# Fitting a minibinder to a bacterial flavodoxin-like protein

The surface this binder covered had two parts: a helical stretch rich in hydrophobic side chains, and a neighboring patch of strands and loops lined with threonine and serine. It belongs to a bacterial flavodoxin-like domain-containing protein, and the binder was a 63-residue chain with three helices. All structures and binding outcomes here were computed, and none has been tested experimentally.

Target sequence: MEKEQKVQVIFYSRTGKTKTVAKTISETLGCDMQEIKDLKDRSGIRGFISGMIDVRKKPITAISPKVVVLKDYDLLFIGSPIWGMKFAPAITTFLNSTNFKGKKIVFFVTTSAHMKKTVFDEYSELIYTKGGEVIGNFFIKTIWKDSNEIKEEAKKILAENLDKWIQRLKKK

Starting binder: DDDDEELEEAIIEEFIRKLKEASGDGDDSEEESIAKIMKILEELEKEFGMPFLKSMALDFLEN

This is the structural model for those sequences.
């Protein structure tokens, strides 16, 4: 029996690796998926320079869709690549422009190799100021991994954590 | 703490400055651009004794 449509995956992906994780969550849970597009060109060396500058200075960018309808969802998986210990500008823009009243969030990120879990702290505080609550987070190291390895790692993380996150969703 | 944060910011600013300097006219191939970036990272790692810079660039290249 399929689960109710109370879960949504919202993500930004430049190289497709964050999208692979998002698709895995969507397929595993049978839930809706919404990609956030960054309307600024992030390709090539110019994209690299702009991305590093933007995440450090003021990570505001033009995104599509500008508004994501959240009313039908209780749990949101929100995904981003990590660029320089920050979420990508498209996701930071989305978080800053969105009301999360009554929503529970699990963050997921893709990173190349090294990451401090304290990266999530500032975004968890942002969710709180927007009326939501972060109830979980995870990351996947993507260096030296193909799409199948990333998919299998995401499935394992979901199998290990989903019951705990669903429990947290119900208690609040 | 504060000293580490100031040092990290100085390294990031210098990295961005060198990247802007190297980005030129945009006629470079992807391979040529990557080579320039890696050379800059080697210079910065040596200058600041900070091996994490390549992992930051790898974040962007991979993700």
């Amino acid at each position: 029996m399929e689960k109710e449509q109370k879960v949504q995956v919202i993500f930004y992906s430049r190289t497709g690796k964050t999208k692979t994780v998002a698709k895995t969550i969507s397929e595993t849970l049978g839930c809706d998926m919404q990609e956030i597009k960054d309307l600024k060109d992030r390709s090539g060396i110019r994209g690299f320079i702009s991305g590093m500058i933007d995440v450090r200075k003021k990570p505001i960018t033009a995104i599509s869709p500008k508004v994501v309808v959240l009313k039908d969802y209780d749990l949101l998986f929100i995904g981003s690549p990590i660029w320089g210990m920050k979420f990508a500008p498209a996701i930071t823009t989305f978080l800053n422009s969105t009301n999360f009243k009554g929503k529970k969030i699990v963050f997921f990120v893709t990173t190349s190799a090294h990451m401090k879990k304290t990266v999530f702290d500032e975004y968890s505080e942002l969710i709180y100021t927007k009326g939501g609550e972060v109830i979980g987070n995870f990351f996947i190291k993507t260096i030296w991994k193909d799409s199948n390895e990333i998919k299998e790692e995401a499935k394992k993380i979901l199998a290990e954590n989903l019951d705990k996150w669903i429990q947290r969703l119900k208690k609040k | 703490d504060d000293d580490d944060e100031e040092l990290e910011e100085a390294i990031i600013e210098e990295f961005i400055r060198k990247l802007k300097e190297a980005s030129g006219d945009g006629d470079d191939s992807e391979e040529e651009s990557i080579a320039k970036i890696m050379k800059i990272l080697e210079e910065l790692e040596k200058e600041f004794g900070m091996p994490f810079l390549k992992s930051m660039a790898l974040d962007f290249l991979e993700n």

In the starting model, the binder's first two helices lay against target Ile45, Phe48, Ile49, Met52 and Ile53, while its C-terminal end reached target Thr110, Thr111 and Ser112. Each candidate was made from the best binder so far, the working design, and compared with it.

## Candidate 1: Phe52Trp

Predicted binding after Phe52Trp improved. Neither ring kept a lasting contact with the target, so direct contacts did not explain the gain. Nearby, binder Phe60 traded packing against target Arg14 and Gly47 for Gly51 and Met52. Trp52 entered the working design.

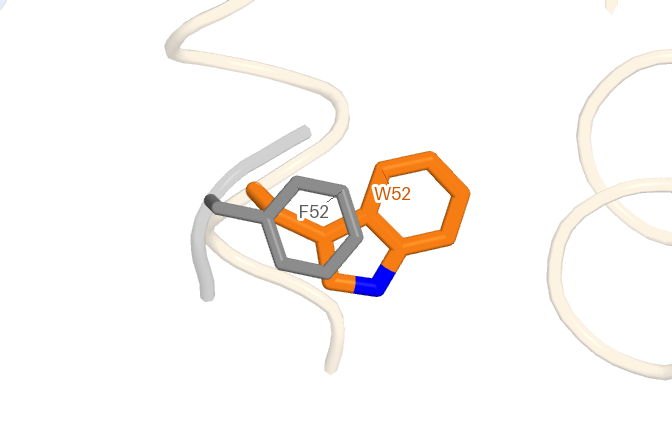
Phe52Trp, old side chain in gray and new in orange, with no target residue (blue in the close-ups) near enough to draw. In every panel, a dashed line is a polar contact in that particular model; the text counts only contacts that most of the models share.

## Candidate 2: Glu9His/Ile37Thr

The model suggested that Glu9His/Ile37Thr left affinity far lower, with no reliable placement of the binder. Glu9 had formed a salt bridge with target Arg56, and Ile37 had rested against target Ile45 and Phe48. Removing the charge or putting a hydroxyl on that greasy patch could each have hurt. Both were dropped.

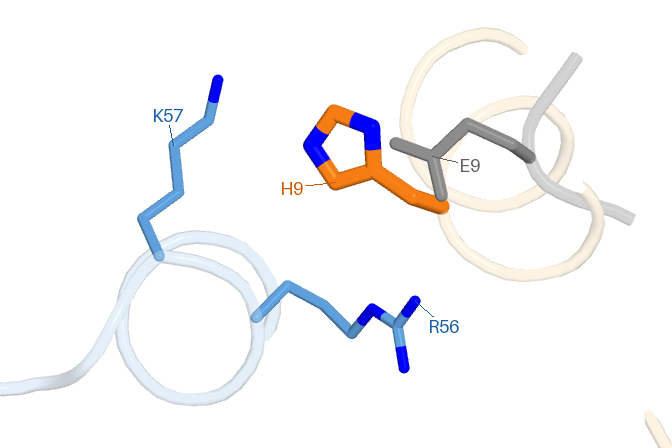
Glu9His beside target Arg56 and Lys57.

## Candidate 3: Met56Val/Phe60Val

Carrying Met56Val/Phe60Val, the binder was predicted to bind far better. Val56 kept the contact with target Gly84 and added Met52. Val60 retained the backbone hydrogen bond to target Arg14 and packing against Phe48, Gly51, Met52 and Trp83, and also nestled against Arg14.

The binder shifted: its Glu9 lost target Arg56, while its Glu8 gained a salt bridge to Lys40 and contacts with Ser50 and Ile53. Smaller side chains may have let the third helix seat better, though neither was tested alone. Both were kept.

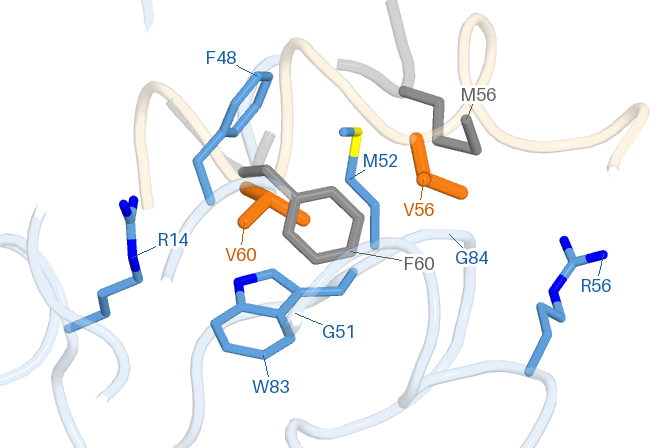
Met56Val/Phe60Val among target Arg14, Phe48, Met52, Trp83 and Gly84.

## Candidate 4: Trp52Phe/Val60Phe

With Trp52Phe/Val60Phe, predicted affinity fell sharply and the pose became uncertain. Binder Trp52 had by now come to touch target Arg56 and Lys57 and to hydrogen-bond with the Met52 backbone. Phenylalanine lacks the indole's hydrogen-bond donor, and a ring at position 60 may have crowded the shifted interface. Neither reversion was kept.

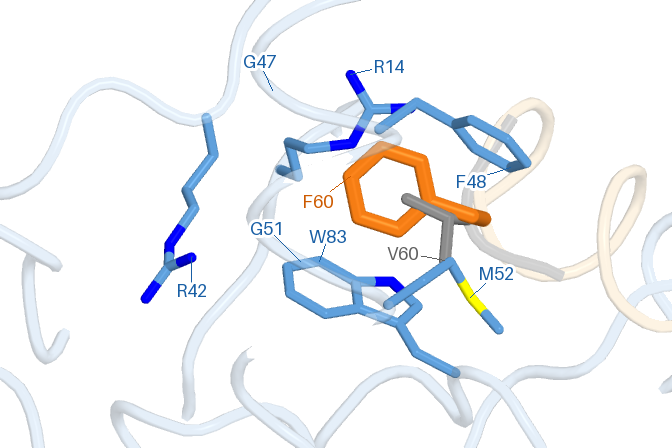
Val60Phe among target Arg14, Phe48, Gly51, Met52 and Trp83.

## Candidate 5: Ala57Gly/Glu62Val

Modeled binding after Ala57Gly/Glu62Val improved. Ala57 had leaned on target Phe48, whereas glycine only grazed Phe48 and Met52. Val62 gave up a salt bridge to target Lys17, kept backbone hydrogen bonds to Thr15 and Lys17, and settled against Ser112 and Ile143.

Binder Glu31 and Ile34 also reached target Trp144, while binder Trp52 lost its hydrogen bond. The new packing plausibly outweighed the lost polar contacts, and the pair joined the working design.

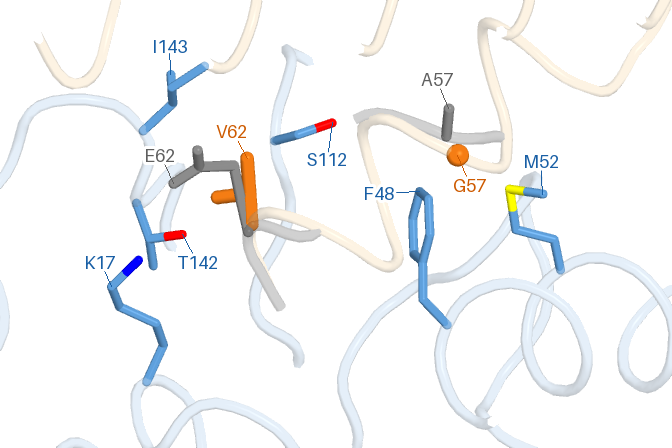
Ala57Gly/Glu62Val with target Lys17, Phe48, Met52, Ser112 and Ile143.

## Candidate 6: Asp25Gly/Asn63Thr

The model suggested that Asp25Gly/Asn63Thr left affinity much lower, and it offered no dependable pose. Asp25 sat in a loop without persistent target contacts. Asn63, however, had hydrogen-bonded to target Thr15, Thr110, Thr111 and Thr142, making it the likelier suspect. The pair was discarded.

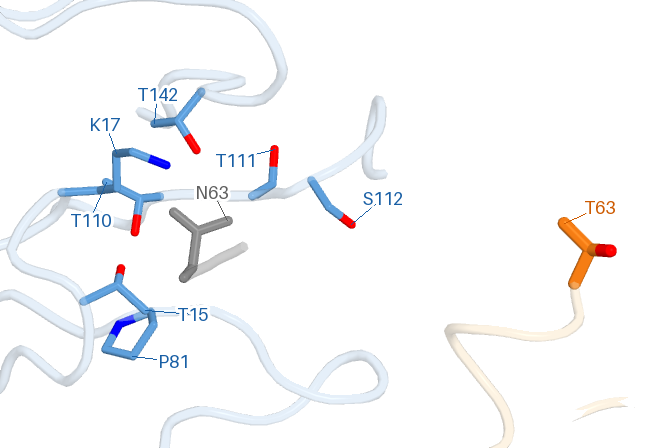
Asn63Thr overlaid on the earlier pose, near target Thr15, Thr110, Thr111 and Thr142.

## Candidate 7: Glu8Ile/Glu31Ala

Carrying Glu8Ile/Glu31Ala, the binder was about unchanged in predicted binding. Ile8 kept target Ile53 but lost Ser50 and the Lys40 salt bridge. It also removed a negative charge near target Asp54, perhaps offsetting that loss. Ala31 still touched target Trp144. The working design stood.

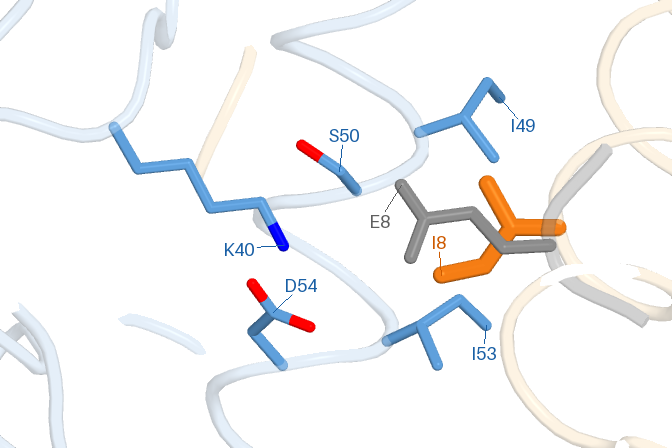
Glu8Ile near target Lys40, Ser50, Ile53 and Asp54.

## Candidate 8: Asn63Thr

With Asn63Thr alone, computed affinity fell steeply. Threonine still lay against target Thr110 and Thr111, but a hydrogen bond to Trp83 replaced the asparagine's network. Binder Val62 also lost its backbone bond to target Thr15. The short, branched side chain apparently could not stand in for the amide here, so Asn63 stayed.

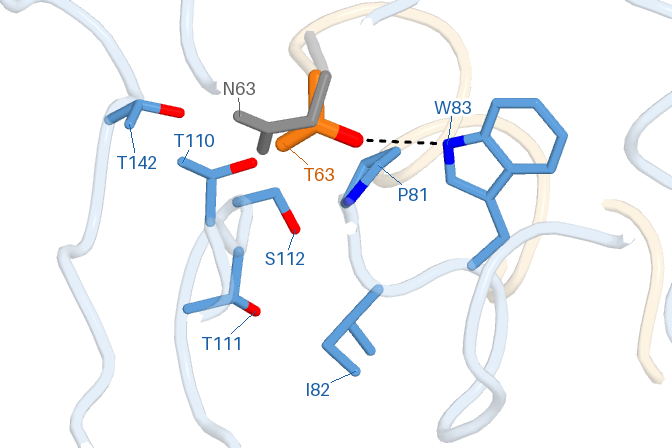
Asn63Thr beside target Trp83, Thr110, Thr111 and Thr142.

## Candidate 9: Glu8Ile/Asn63Thr

Predicted binding after Glu8Ile/Asn63Thr was essentially unchanged. Ile8 again touched only target Ile53. Thr63 bonded to target Trp83 as before, but now added backbone hydrogen bonds to Thr18 and Thr110, while binder Val62 exchanged target Thr15 for Thr142. This rearranged tail may have compensated for losing asparagine. Neither substitution was adopted.

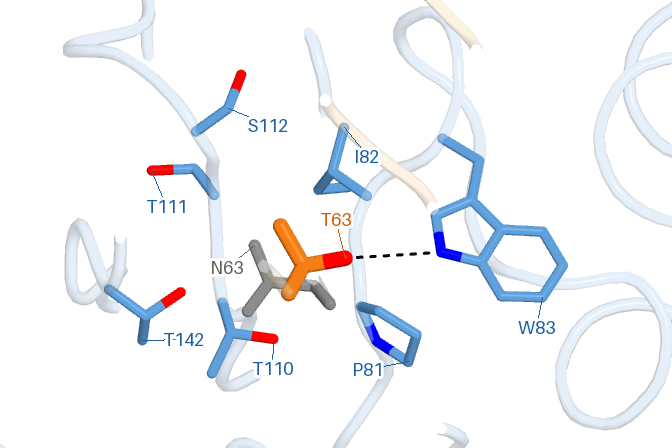
Asn63Thr with target Pro81, Trp83, Thr110 and Thr142.

## Candidate 10: Asp59Gln

The model suggested that Asp59Gln left affinity lower. Asp59 had lain against target Ile82 and Trp83, hydrogen-bonding to Ser112 and the Gly84 backbone. Glutamine gained bonds to target Thr111 and the Ser112 backbone but lost Gly84, and binder Asn63 lost its bond to the Thr111 backbone. The longer, neutral side chain may have disturbed its neighbor, and Asp59 remained.

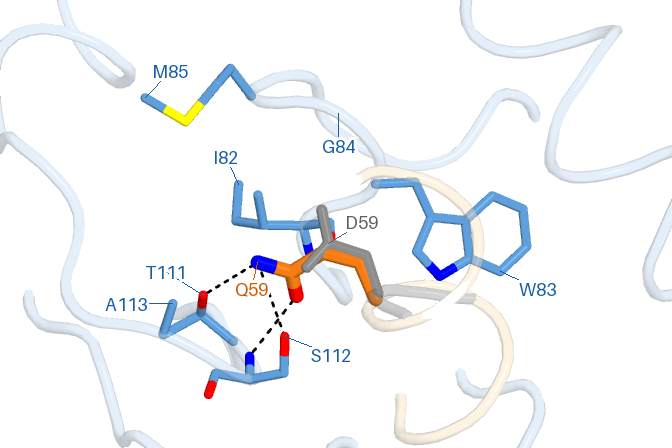
Asp59Gln among target Ile82, Trp83, Gly84, Thr111 and Ser112.

## Candidate 11: Leu41Val/Asn63Thr

Carrying Leu41Val/Asn63Thr, the binder was severely impaired in predicted binding and could not be placed with confidence. Leu41 had touched target Met52, so the pair altered both the hydrophobic contact and the tail's polar network. Both were set aside.

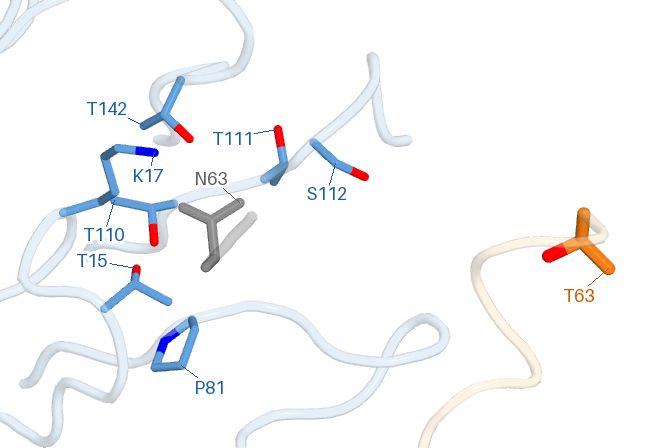
Asn63Thr superimposed on the earlier pose, beside target Thr15, Thr110, Thr111 and Thr142.

## Candidate 12: Met50Leu/Asn63Thr

With Met50Leu/Asn63Thr, predicted affinity stayed about where it was. Neither residue at binder loop position 50 held a regular target contact. As in candidate 9, the Thr63 backbone bonded to target Thr18 and Thr110, and the Val62 backbone to Thr142. That again suggested compensation, although the contacts did not reveal how Leu50 would encourage it. The working design was retained.

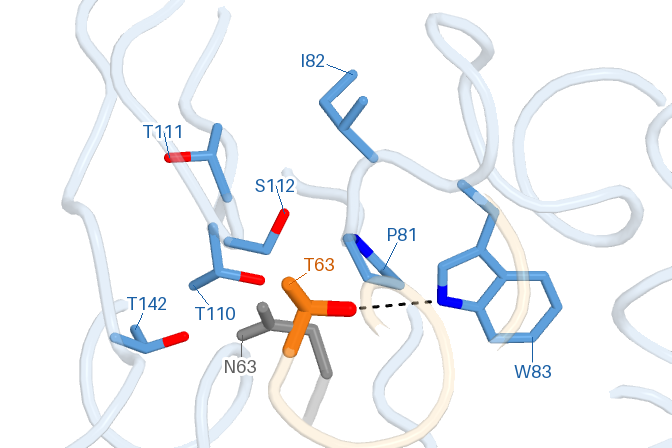
Asn63Thr near target Pro81, Trp83, Thr110 and Thr111.

## Candidate 13: Glu8Asp/Leu61Val

Computed binding after Glu8Asp/Leu61Val was greatly reduced. The shorter Asp8 lost target Lys40 and Ser50 yet stayed near Asp54, presumably keeping the repulsion without the salt bridge. Val61 still touched target Phe48, though valine's weaker preference for helices could also have mattered. Neither was carried forward.

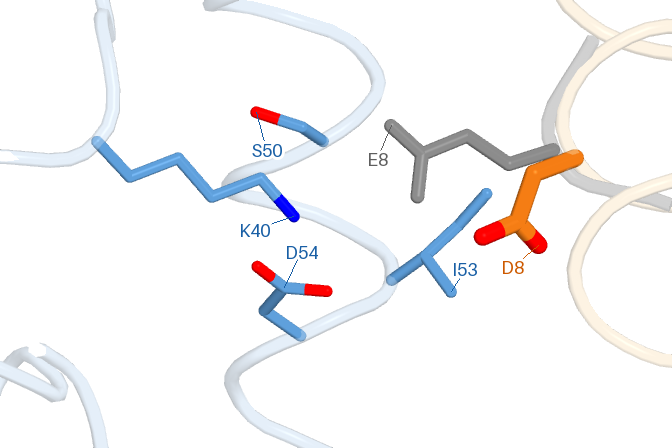
Glu8Asp near target Lys40, Ser50, Ile53 and Asp54.

## Candidate 14: Glu9Arg/Phe15Leu

The model suggested that Glu9Arg/Phe15Leu left affinity far lower. Glu9, by now paired with target Arg46, lost that salt bridge on becoming positive. Phe15 had spanned target Ile45, Phe48 and Ile49, but leucine reached only Ile49. Either loss could have been responsible, and both substitutions were rejected.

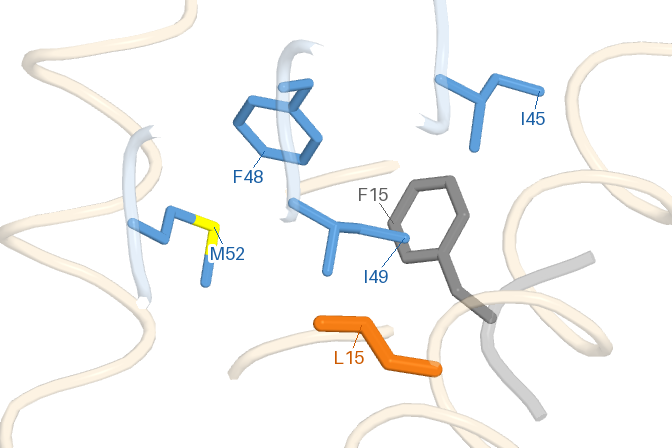
Phe15Leu against target Ile45, Phe48, Ile49 and Met52.

## Candidate 15: Glu8Ile

Carrying Glu8Ile alone, the binder was roughly unchanged in modeled binding. Isoleucine preserved packing against target Ser50 and Ile53 while removing both the attraction to Lys40 and the repulsion from Asp54. Those effects seemed to cancel, and Glu8 stayed.

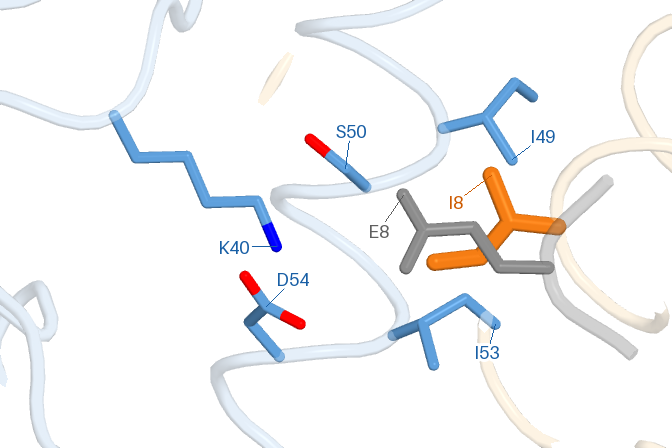
Glu8Ile beside target Lys40, Ser50, Ile53 and Asp54.

## Candidate 16: Leu41Val

With Leu41Val alone, predicted affinity fell. Valine touched target Phe48 instead of Met52, and binder Trp52 lost target Ile53. Although binder Leu53 picked up the Met52 contact, leucine's extra reach at position 41 appeared to suit the patch better, and it was retained.

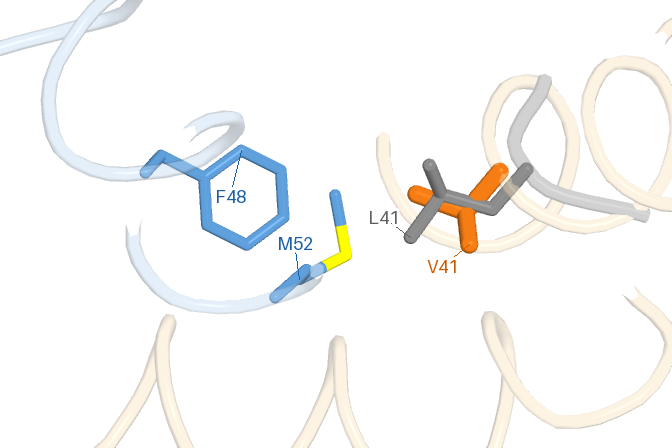
Leu41Val next to target Phe48 and Met52.

## Candidate 17: Glu8Lys

Predicted binding after Glu8Lys was sharply reduced. Lysine formed a salt bridge with target Asp54 but brought positive charge near Lys40 and lost Ser50. Binder Trp52 also lost target Met52, and binder Asn63 its bond to the Thr111 backbone. The new charge pair apparently could not make up for these changes, so Glu8 was kept.

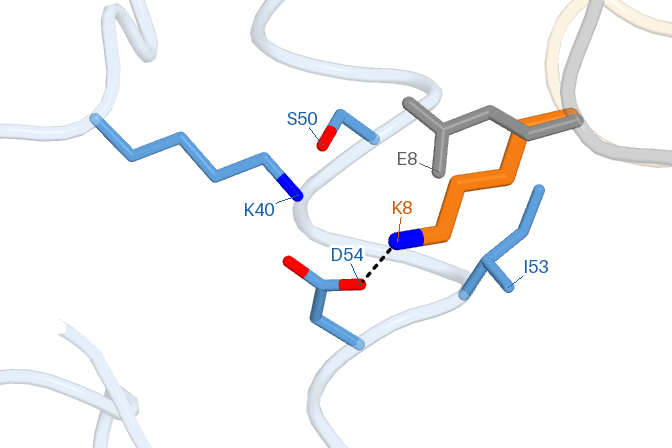
Glu8Lys with target Lys40, Ser50, Ile53 and Asp54.

## What the predictions favor for this target

The best design overall was candidate 5, carrying Phe52Trp/Met56Val/Ala57Gly/Phe60Val/Glu62Val. It was predicted to bind far better than the start, with a confidently modeled interface.

Final binder: DDDDEELEEAIIEEFIRKLKEASGDGDDSEEESIAKIMKILEELEKEFGMPWLKSVGLDVLVN

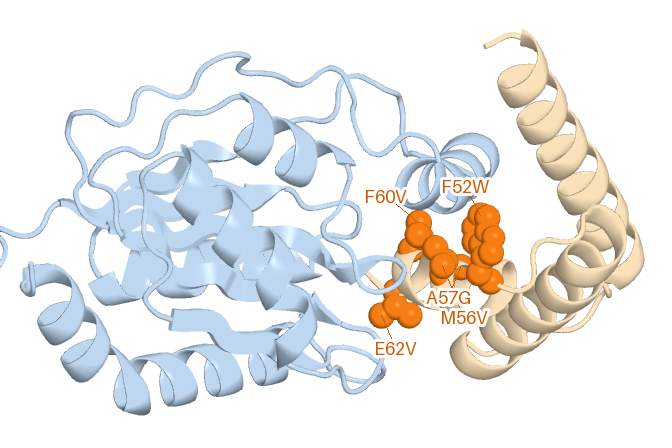
The final complex, target in pale blue and binder in pale orange, with substituted side chains as orange spheres.

The predictions favored hydrophobic cover for target Ile45, Phe48, Ile49 and Met52, supplied by binder Phe15, Ile37, Leu41 and Trp52. Further along the third helix, they favored compact residues: Val56 and Val60 around target Met52, Trp83 and Gly84, and Gly57 together with Val62, which met target Ile143. These arrived in pairs, so their individual contributions remained unresolved.

The polar patch around target Thr110, Ser112 and Thr142 was best served by binder Asp59 and Asn63. Glutamine at 59 was disfavored, and threonine at 63 at best broke even, alongside certain other substitutions. On the first helix, position 8 accepted glutamate or isoleucine, while Glu9 complemented target Arg46.

The models argued against lysine at binder position 8 and against shortening Leu41. With less certainty, because the evidence came from paired substitutions, they also argued against aspartate at 8, losing the acid at 9, shrinking Phe15, making position 37 polar, or returning a bulky ring to position 60.